# A nanobody against an NTF2-family protein, replacement by replacement

The target is a nuclear transport factor 2 (NTF2) family protein from Pseudomonadota. The binder is a nanobody, a single antibody domain that grips its target mainly through three loops: CDR1, CDR2 and CDR3. Residues are numbered sequentially along each chain, not by an antibody scheme.

Target sequence: MDVTLDSIERETEAILAVERRRQHALIAVDLGALDALFAEDLVHVHSTGRVHDKTALLRHIERKRGFIAIERGALTIRIEGAFAVMTGPMRSLMREADGSTAWMPSFVTQVLRRDAHGWRFISFQLTVDREA

Starting nanobody: QVQLQESGGGLVQPGGSLRLSCAASGSKFSLLNFGWYRQAPGKQREQVATINALGSINYADSVKGRFTISRDNAKNTVYLQMNSLKPEDTAVYYCNADYVYAYRAGSQSWGQGTQVTVSS

In silico complex, binder last:
Amino acid sequence: MDVTLDSIERETEAILAVERRRQHALIAVDLGALDALFAEDLVHVHSTGRVHDKTALLRHIERKRGFIAIERGALTIRIEGAFAVMTGPMRSLMREADGSTAWMPSFVTQVLRRDAHGWRFISFQLTVDREA
Amino acid sequence: QVQLQESGGGLVQPGGSLRLSCAASGSKFSLLNFGWYRQAPGKQREQVATINALGSINYADSVKGRFTISRDNAKNTVYLQMNSLKPEDTAVYYCNADYVYAYRAGSQSWGQGTQVTVSS
């Protein structure tokens, strides 16, 4: 019985579902959903290099309400025990402070950890795609 | 492991439409990233459109507004609807699939290609 391969595929589907929920919650500014998706020890690195923990990030999202749309390119997910690393392109349509909108292309690394409640994000970091 | 078969190519006049299909088998369809690529004579293969396992879509600038990529998980098929075709769209079109999870790393799969020719 190849329980390892079946488990990897099942966990991969769960991680994709969690990422889909993260995108919807960011756009809707659904702080309750985001709170459930972020681990208490989350480290979030913004495009500017600013670093937020979970509490600061949730406050930032509530204040900015910045995401209009999120698009992802091809994703790669690697699962190692209770951790997963997800990488891939991301392009976000952002509402700017002056009321204008702009697309921001990037390549993103995300780390998730599985616990009794499921997969949660523990790290998010992006590099802006200046070659786009 | 994943096998891809394109269909739907052909000869069409400028302004016409074609719908390409890519049937996938041999792997779990929902865990694949897909793309359509094309190669014209004397040119490098170029990305036309992609649709990842989350359903997110990207298009090359040259086809935005004219081409639509979609996937039907129930039929294990990816489509490329091509409208307002131009002679510059003439190429062999290839379907590509890549696994989302890394344990199958280095295992991109390509179809055999289907010819699209746009001329009067």
């Amino acid at each position: 019985m190849d329980v390892t391969l079946d488990s990897i595929e099942r966990e991969t589907e769960a991680i994709l579902a969690v990422e889909r929920r993260r995108q919807h919650a960011l756009i809707a500014v659904d702080l309750g959903a985001l709170d459930a998706l972020f681990a208490e020890d989350l480290v979030h690195v913004h495009s500017t290099g600013r670093v937020h923990d979970k509490t600061a990030l949730l406050r930032h999202i509530e204040r900015k309400r910045g995401f209009i749309a999120i698009e992802r390119g091809a994703l790669t997910i690697r699962i190692e025990g209770a951790f997963a690393v997800m990488t891939g392109p991301m392009r976000s349509l952002m509402r700017e402070a002056d009321g204008s909108t702009a697309w921001m292309p990037s390549f993103v690394t995300q780390v998730l950890r599985r616990d009794a409640h499921g997969w949660r994000f523990i790290s998010f970091q992006l590099t802006v795609d200046r070659e786009a | 492991q994943v096998q891809l078969q394109e269909s739907g190519g052909g000869l069409v006049q400028p302004g016409g439409s074609l719908r390409l299909s890519c049937a996938a088998s041999g792997s779990k369809f929902s865990l694949l990233n897909f793309g359509w690529y094309r190669q014209a004579p004397g040119k490098q293969r170029e990305q036309v459109a992609t649709i990842n396992a989350l359903g997110s879509i990207n298009y090359a600038d040259s086809v935005k507004g004219r081409f639509t990529i979609s996937r039907d998980n129930a039929k294990n098929t990816v489509y490329l609807q091509m409208n307002s075709l131009k002679p510059e769209d003439t190429a062999v079109y290839y379907c590509n699939a890549d696994y989302v999870y890394a344990y199958r790393a280095g295992s991109q799969s390509w179809g055999q290609g289907t010819q699209v020719t746009v001329s009067s």

The site mixes several kinds of chemistry. A helical stretch of the target sets acids (D6, E9, E13, E19) among greasy residues (L5, I8, L16) and arginines (R10, R20). Beside it run strands and a loop, from E71 to I79, where G73 and A74 offer little side chain to hold. A binder must satisfy the charges, cover the grease and find a grip on the loop. In the starting model, CDR1 faces the helix, CDR2 reaches L16 and the loop, and CDR3 runs between the helix and I77.

Every structure and every outcome here was computed; nothing was measured in a laboratory. Each trial altered the best design so far, and its replacements were kept only if the prediction improved.

## 1. K28R

K28 sits in CDR1, where it lay against the target's E13 and formed a salt bridge with it. The replacement swapped one positive side chain for another.

The prediction put the two level, so K28 stayed. R28 kept the salt bridge to E13, added one to D6 and also touched E9. Both side chains carry the positive charge that this acidic patch suits, which may be why so little changed.

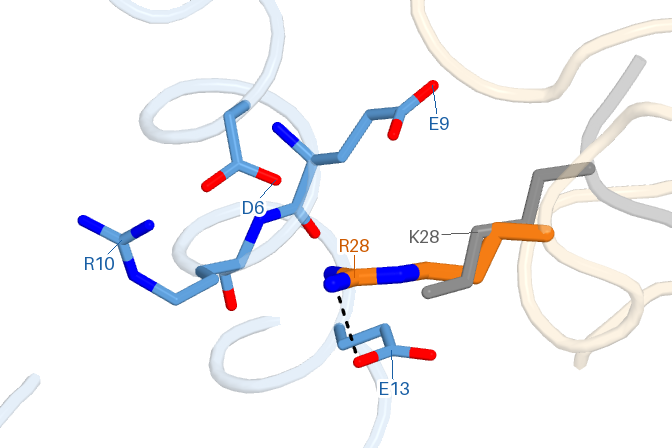
K28R beside the target's D6, E9, R10 and E13, with the old side chain in gray, the new one in orange and the target's residues in blue. Each close-up shows one of several predicted models, with close polar atoms joined by dashes; a bond that most other predictions lack is treated as absent in the text.

## 2. A102K

A102, in CDR3, paired backbone to backbone with the target's I77, and its small side chain touched R78. The replacement put a long, charged side chain there.

The variant came out ahead in the prediction, and K102 was carried forward. The backbone pairing with I77 survived, while the side chain now lay along T76 instead of R78. Nearby, the binder's Y103 gained contact with T4. Lysine's extra length probably gives this position more to hold with.

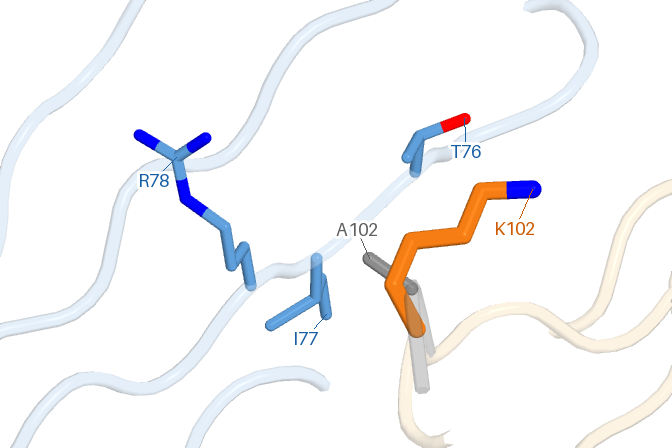
A102K near the target's T76, I77 and R78.

## 3. K28R + Y103N

K28 still held E13. Y103, in CDR3, rested its ring against the target's T4, L5 and I8. This trial paired arginine at 28 with a smaller, polar side chain at 103.

The score barely separated the variant from the best design so far, and neither replacement was kept. R28 held its salt bridge to E13 and touched E9. N103 kept I8, met R78 and hydrogen-bonded through its side chain to the backbone of I79. Elsewhere, the backbone of A53 gained a hydrogen bond to R20, while N33 lost its bond to the backbone of L75. New polar contacts may have offset the lost ring.

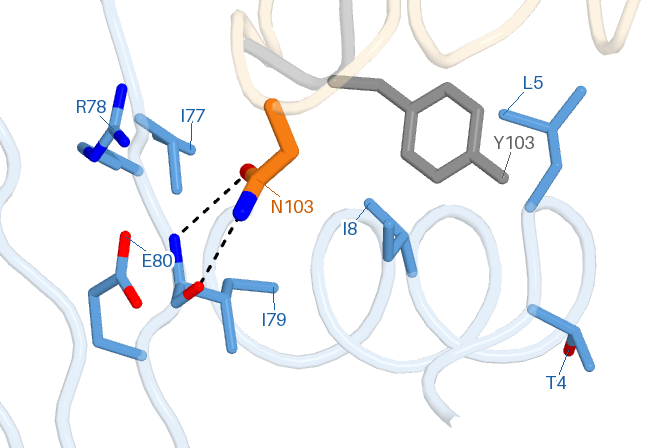
Y103N near the target's T4, L5, I8, I77, R78, I79 and E80.

## 4. K28R + L31I

K28 again started from its salt bridge with E13. L31, also in CDR1, lay against the target's E9, T12 and E13, and its replacement was a hydrophobic side chain of the same size but different branching.

By the score this pair was superior, and R28 and I31 both joined the best design so far. R28 bridged D6 and E13 and touched E9, with its backbone hydrogen-bonding to E9, though it also sat close to the like-charged R10. I31 kept its partners and added L16. S27 gained a hydrogen bond to E9, while N33 lost its contacts with A74 and L75. K28R had made no difference in two earlier trials, so L31I may matter more, but it was never tested alone.

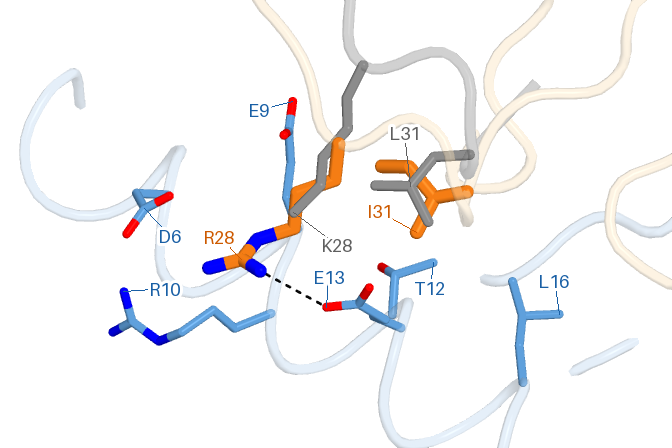
L31I and K28R beside the target's D6, E9, R10, T12, E13 and L16.

## 5. R104G

R104 lies in CDR3 and, at this stage, had no steady contact with the target. Glycine removed its side chain altogether.

The variant finished even with its parent, and R104 stayed. G104 made no steady contact either. With no firm contact to lose, a flat result is unsurprising.

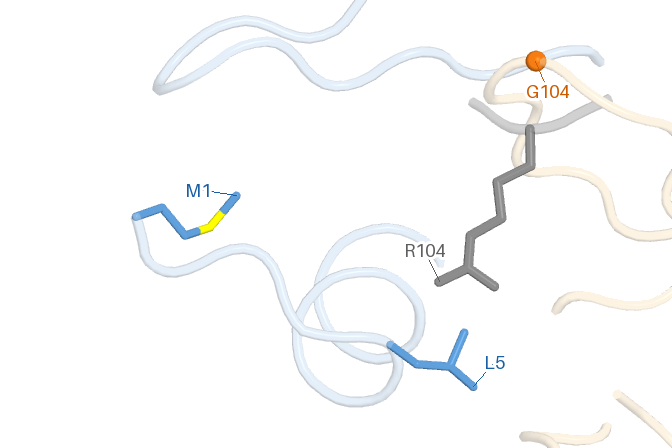
R104G near the target's M1 and L5.

## 6. S56N

S56, in CDR2, used its side chain to hydrogen-bond to the backbone of the target's R72. Asparagine is larger but still polar.

Again the prediction showed no real difference, and S56 was retained. N56 kept the bond to R72's backbone and also lay against E71 and R72, while Y103 regained L5. Either polar side chain seems able to serve here.

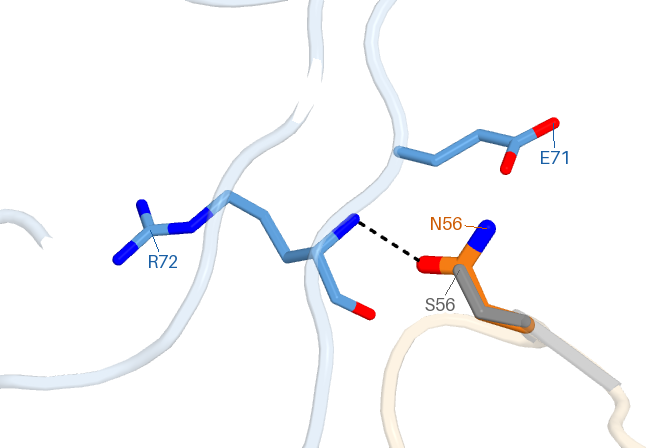
S56N beside the target's E71 and R72.

## 7. V100W

V100, in CDR3, nestled among the target's T12, L16, L75 and I77, and its backbone paired with that of I77. Tryptophan is far bulkier.

This variant was inferior by the score, so V100 remained. W100 still met L16 and L75, but lost T12, I77 and the backbone pairing. Y101 also lost contact with R78 and I79, though L54 gained E19. The larger side chain was probably too big to sit here without disturbing its surroundings.

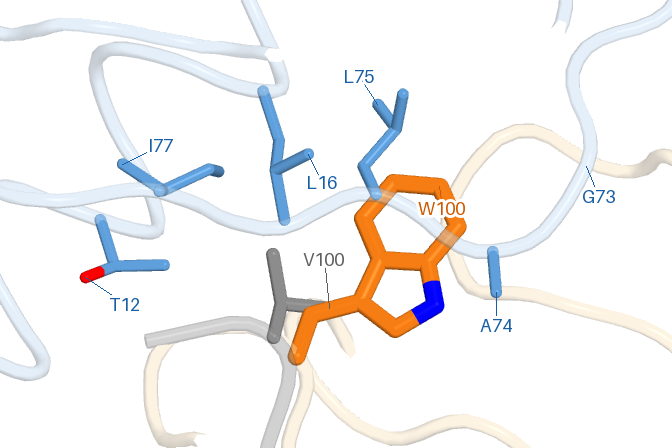
V100W among the target's T12, L16, G73, A74, L75 and I77.

## 8. L54W + K102Y

L54, in CDR2, covered the target's L16, R20, R72 and L75. K102 rested along T76 and paired through its backbone with I77. Both positions received large aromatic side chains.

The pair came out behind in the prediction, leaving L54 and K102 in place. W54 kept all of its partners and added E19 and Q23; Y102 kept its own and added R78. Yet I31 lost L16, and V100 lost L75 and I77. The added bulk may have cost neighboring contacts, but the trial cannot say which replacement was responsible.

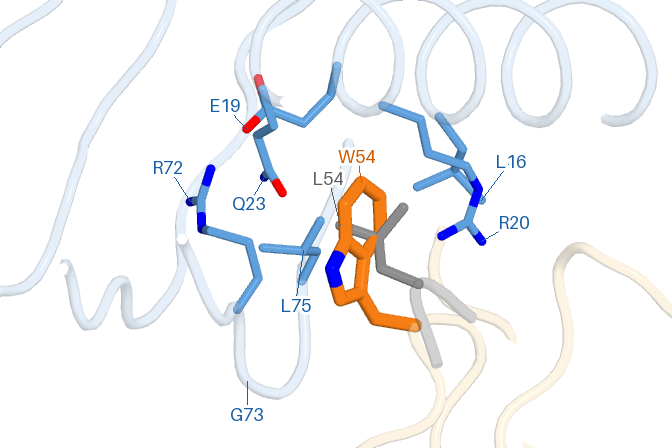
L54W near the target's L16, E19, R20, Q23, R72, G73 and L75.

## 9. N52Y

N52, in CDR2, hydrogen-bonded through its side chain to the backbones of the target's R72 and G73. Tyrosine brought a broad ring to the same spot.

The score placed the variant far ahead, and Y52 was carried forward. Both hydrogen bonds disappeared; the ring lay against G73 and A74 instead. Y101 lost its contact with R78. An aromatic face probably suits these two small residues, which leave room for it.

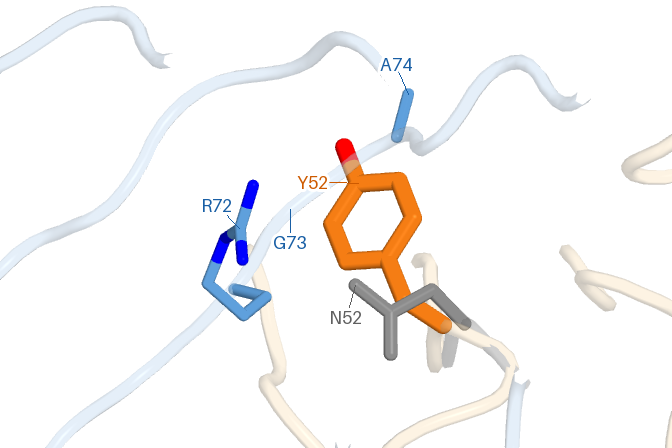
N52Y over the target's R72, G73 and A74.

## 10. Y52F

Y52 now rested on the target's G73 and A74. Phenylalanine keeps the ring but drops the hydroxyl group.

There was nothing to choose between them in the prediction, and Y52 stayed. F52 touched the same two residues. This suggests that the ring, rather than the hydroxyl, does most of the work.

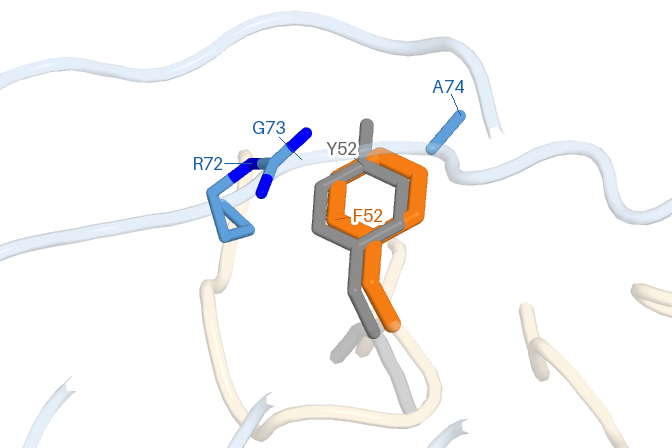
Y52F over the target's R72, G73 and A74.

## 11. S27A + V100M

S27, in CDR1, hydrogen-bonded to the target's E9. V100 still sat among T12, L16, L75 and I77, with its backbone paired to I77. Alanine removed the hydroxyl at 27, and methionine put a longer, flexible side chain at 100.

The double variant fell behind in the prediction, and neither replacement was kept. A27 only grazed E9. M100 kept the backbone pairing, L16 and L75, but lost its side-chain contacts with T12 and I77; Y101 lost T12 as well. The missing hydrogen bond may have contributed, but the two effects cannot be separated.

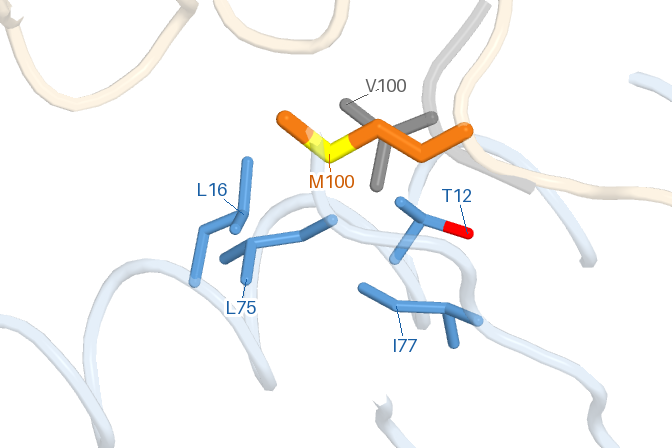
V100M near the target's T12, L16, L75 and I77.

## 12. S27Q + S56F

S27 held the target's E9 by a hydrogen bond, and S56 held the backbone of R72 by another. This trial put a longer polar side chain at 27 and an aromatic one at 56.

By the score the result was inferior, so both serines remained. Q27 made only slight contact with E9, and the backbone of R28 lost its own bond to that residue. F56 lay against E71 and R72 without the hydrogen bond. Losing polar contacts probably hurt, though the blame cannot be divided.

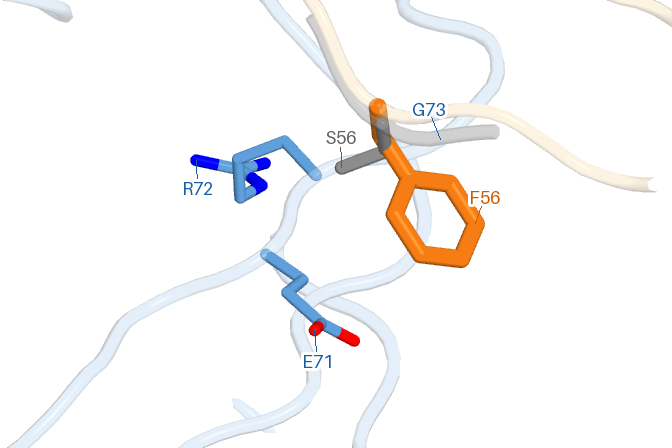
S56F beside the target's E71, R72 and G73.

## 13. Y52P

Y52 still lay across the target's G73 and A74. Proline is smaller, rigid and not aromatic.

The variant trailed the best design so far, and Y52 was retained. P52 touched only A74. S56 exchanged its side-chain bond to R72 for a backbone-to-backbone one, and V100 lost L75. The loss of the ring is the likeliest reason, in keeping with the even result for phenylalanine.

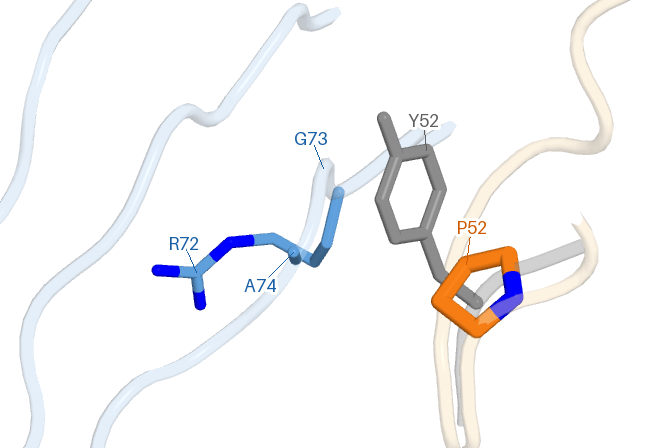
Y52P near the target's R72, G73 and A74.

## 14. S27L + I31D

S27 was bonded to the target's E9, and I31 lay against E9, T12, E13 and L16. Leucine made position 27 greasy, and aspartate gave position 31 a negative charge.

The prediction placed this pair far behind, and neither was kept. The model did not settle on a trustworthy arrangement, so its new contacts cannot be read. A negative charge facing E9 and E13 is a plausible cause, but S27L was changed at the same time.

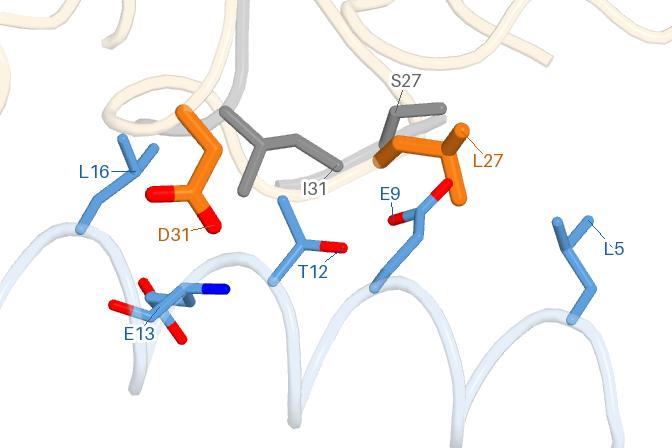
S27L and I31D, laid onto the earlier design's pose, near the target's L5, E9, T12, E13 and L16.

## 15. Y101N + R104Y

Y101, in CDR3, lay against the target's I8, E9 and T12. R104, which had lacked steady contact earlier, now touched L5 and formed a salt bridge with E9. Asparagine shrank the first side chain, and tyrosine removed the charge from the second.

The pair was superior by the score, and N101 and Y104 were carried forward. N101 hydrogen-bonded to T12 and lay against it, Y104 made only passing contact with L5, and V100 lost T12, L75 and its side-chain contact with I77. The contacts alone do not explain the gain, since more were lost than won.

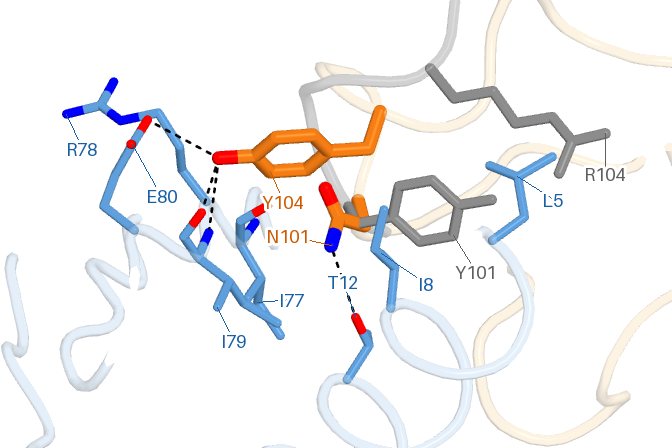
Y101N and R104Y near the target's L5, I8, T12, I77, R78, I79 and E80.

## The final design

The best design overall carries K28R, L31I, N52Y, Y101N, A102K and R104Y. It is predicted to be far better than the starting nanobody, with a confidently modelled interface.

Final nanobody: QVQLQESGGGLVQPGGSLRLSCAASGSRFSILNFGWYRQAPGKQREQVATIYALGSINYADSVKGRFTISRDNAKNTVYLQMNSLKPEDTAVYYCNADYVNKYYAGSQSWGQGTQVTVSS

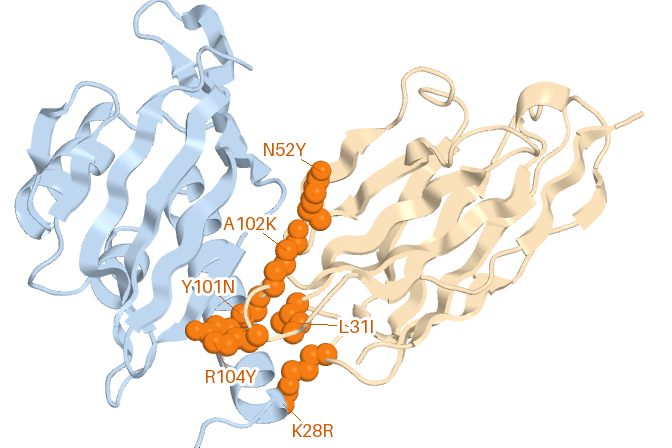
The whole final complex, with the target in pale blue, the binder in pale orange and the side chains that differ from the start as orange spheres.

## What this target wants from a binder

The clearest lesson is at position 52, facing the target's G73 and A74. The predictions favor a flat aromatic side chain: tyrosine and phenylalanine were level, while asparagine and proline trailed.

Against the helix's acids, they favor a positive charge at 28, where lysine and arginine performed alike. At 27, serine's small hydroxyl can bond to E9; alanine, glutamine and leucine all fell behind, though always with a second replacement. At 31, a compact hydrophobic side chain looks best, and an acid is a poor prospect beside E9 and E13, with the same caution about paired changes.

Position 100 favors valine, whose backbone pairs with I77. Tryptophan alone was worse, as was methionine alongside S27A. L54 covers L16 and L75 well, and tryptophan there, tried only with K102Y, brought no benefit. At 56, a small polar side chain that reaches R72's backbone is favored; serine and asparagine were equivalent.

At 102, lysine was predicted to beat alanine. N101 and Y104 helped as a pair, but their separate roles remain open. Overall, the predictions advise against extra bulk around V100, negative charge near E9 and E13, and giving up the ring at 52.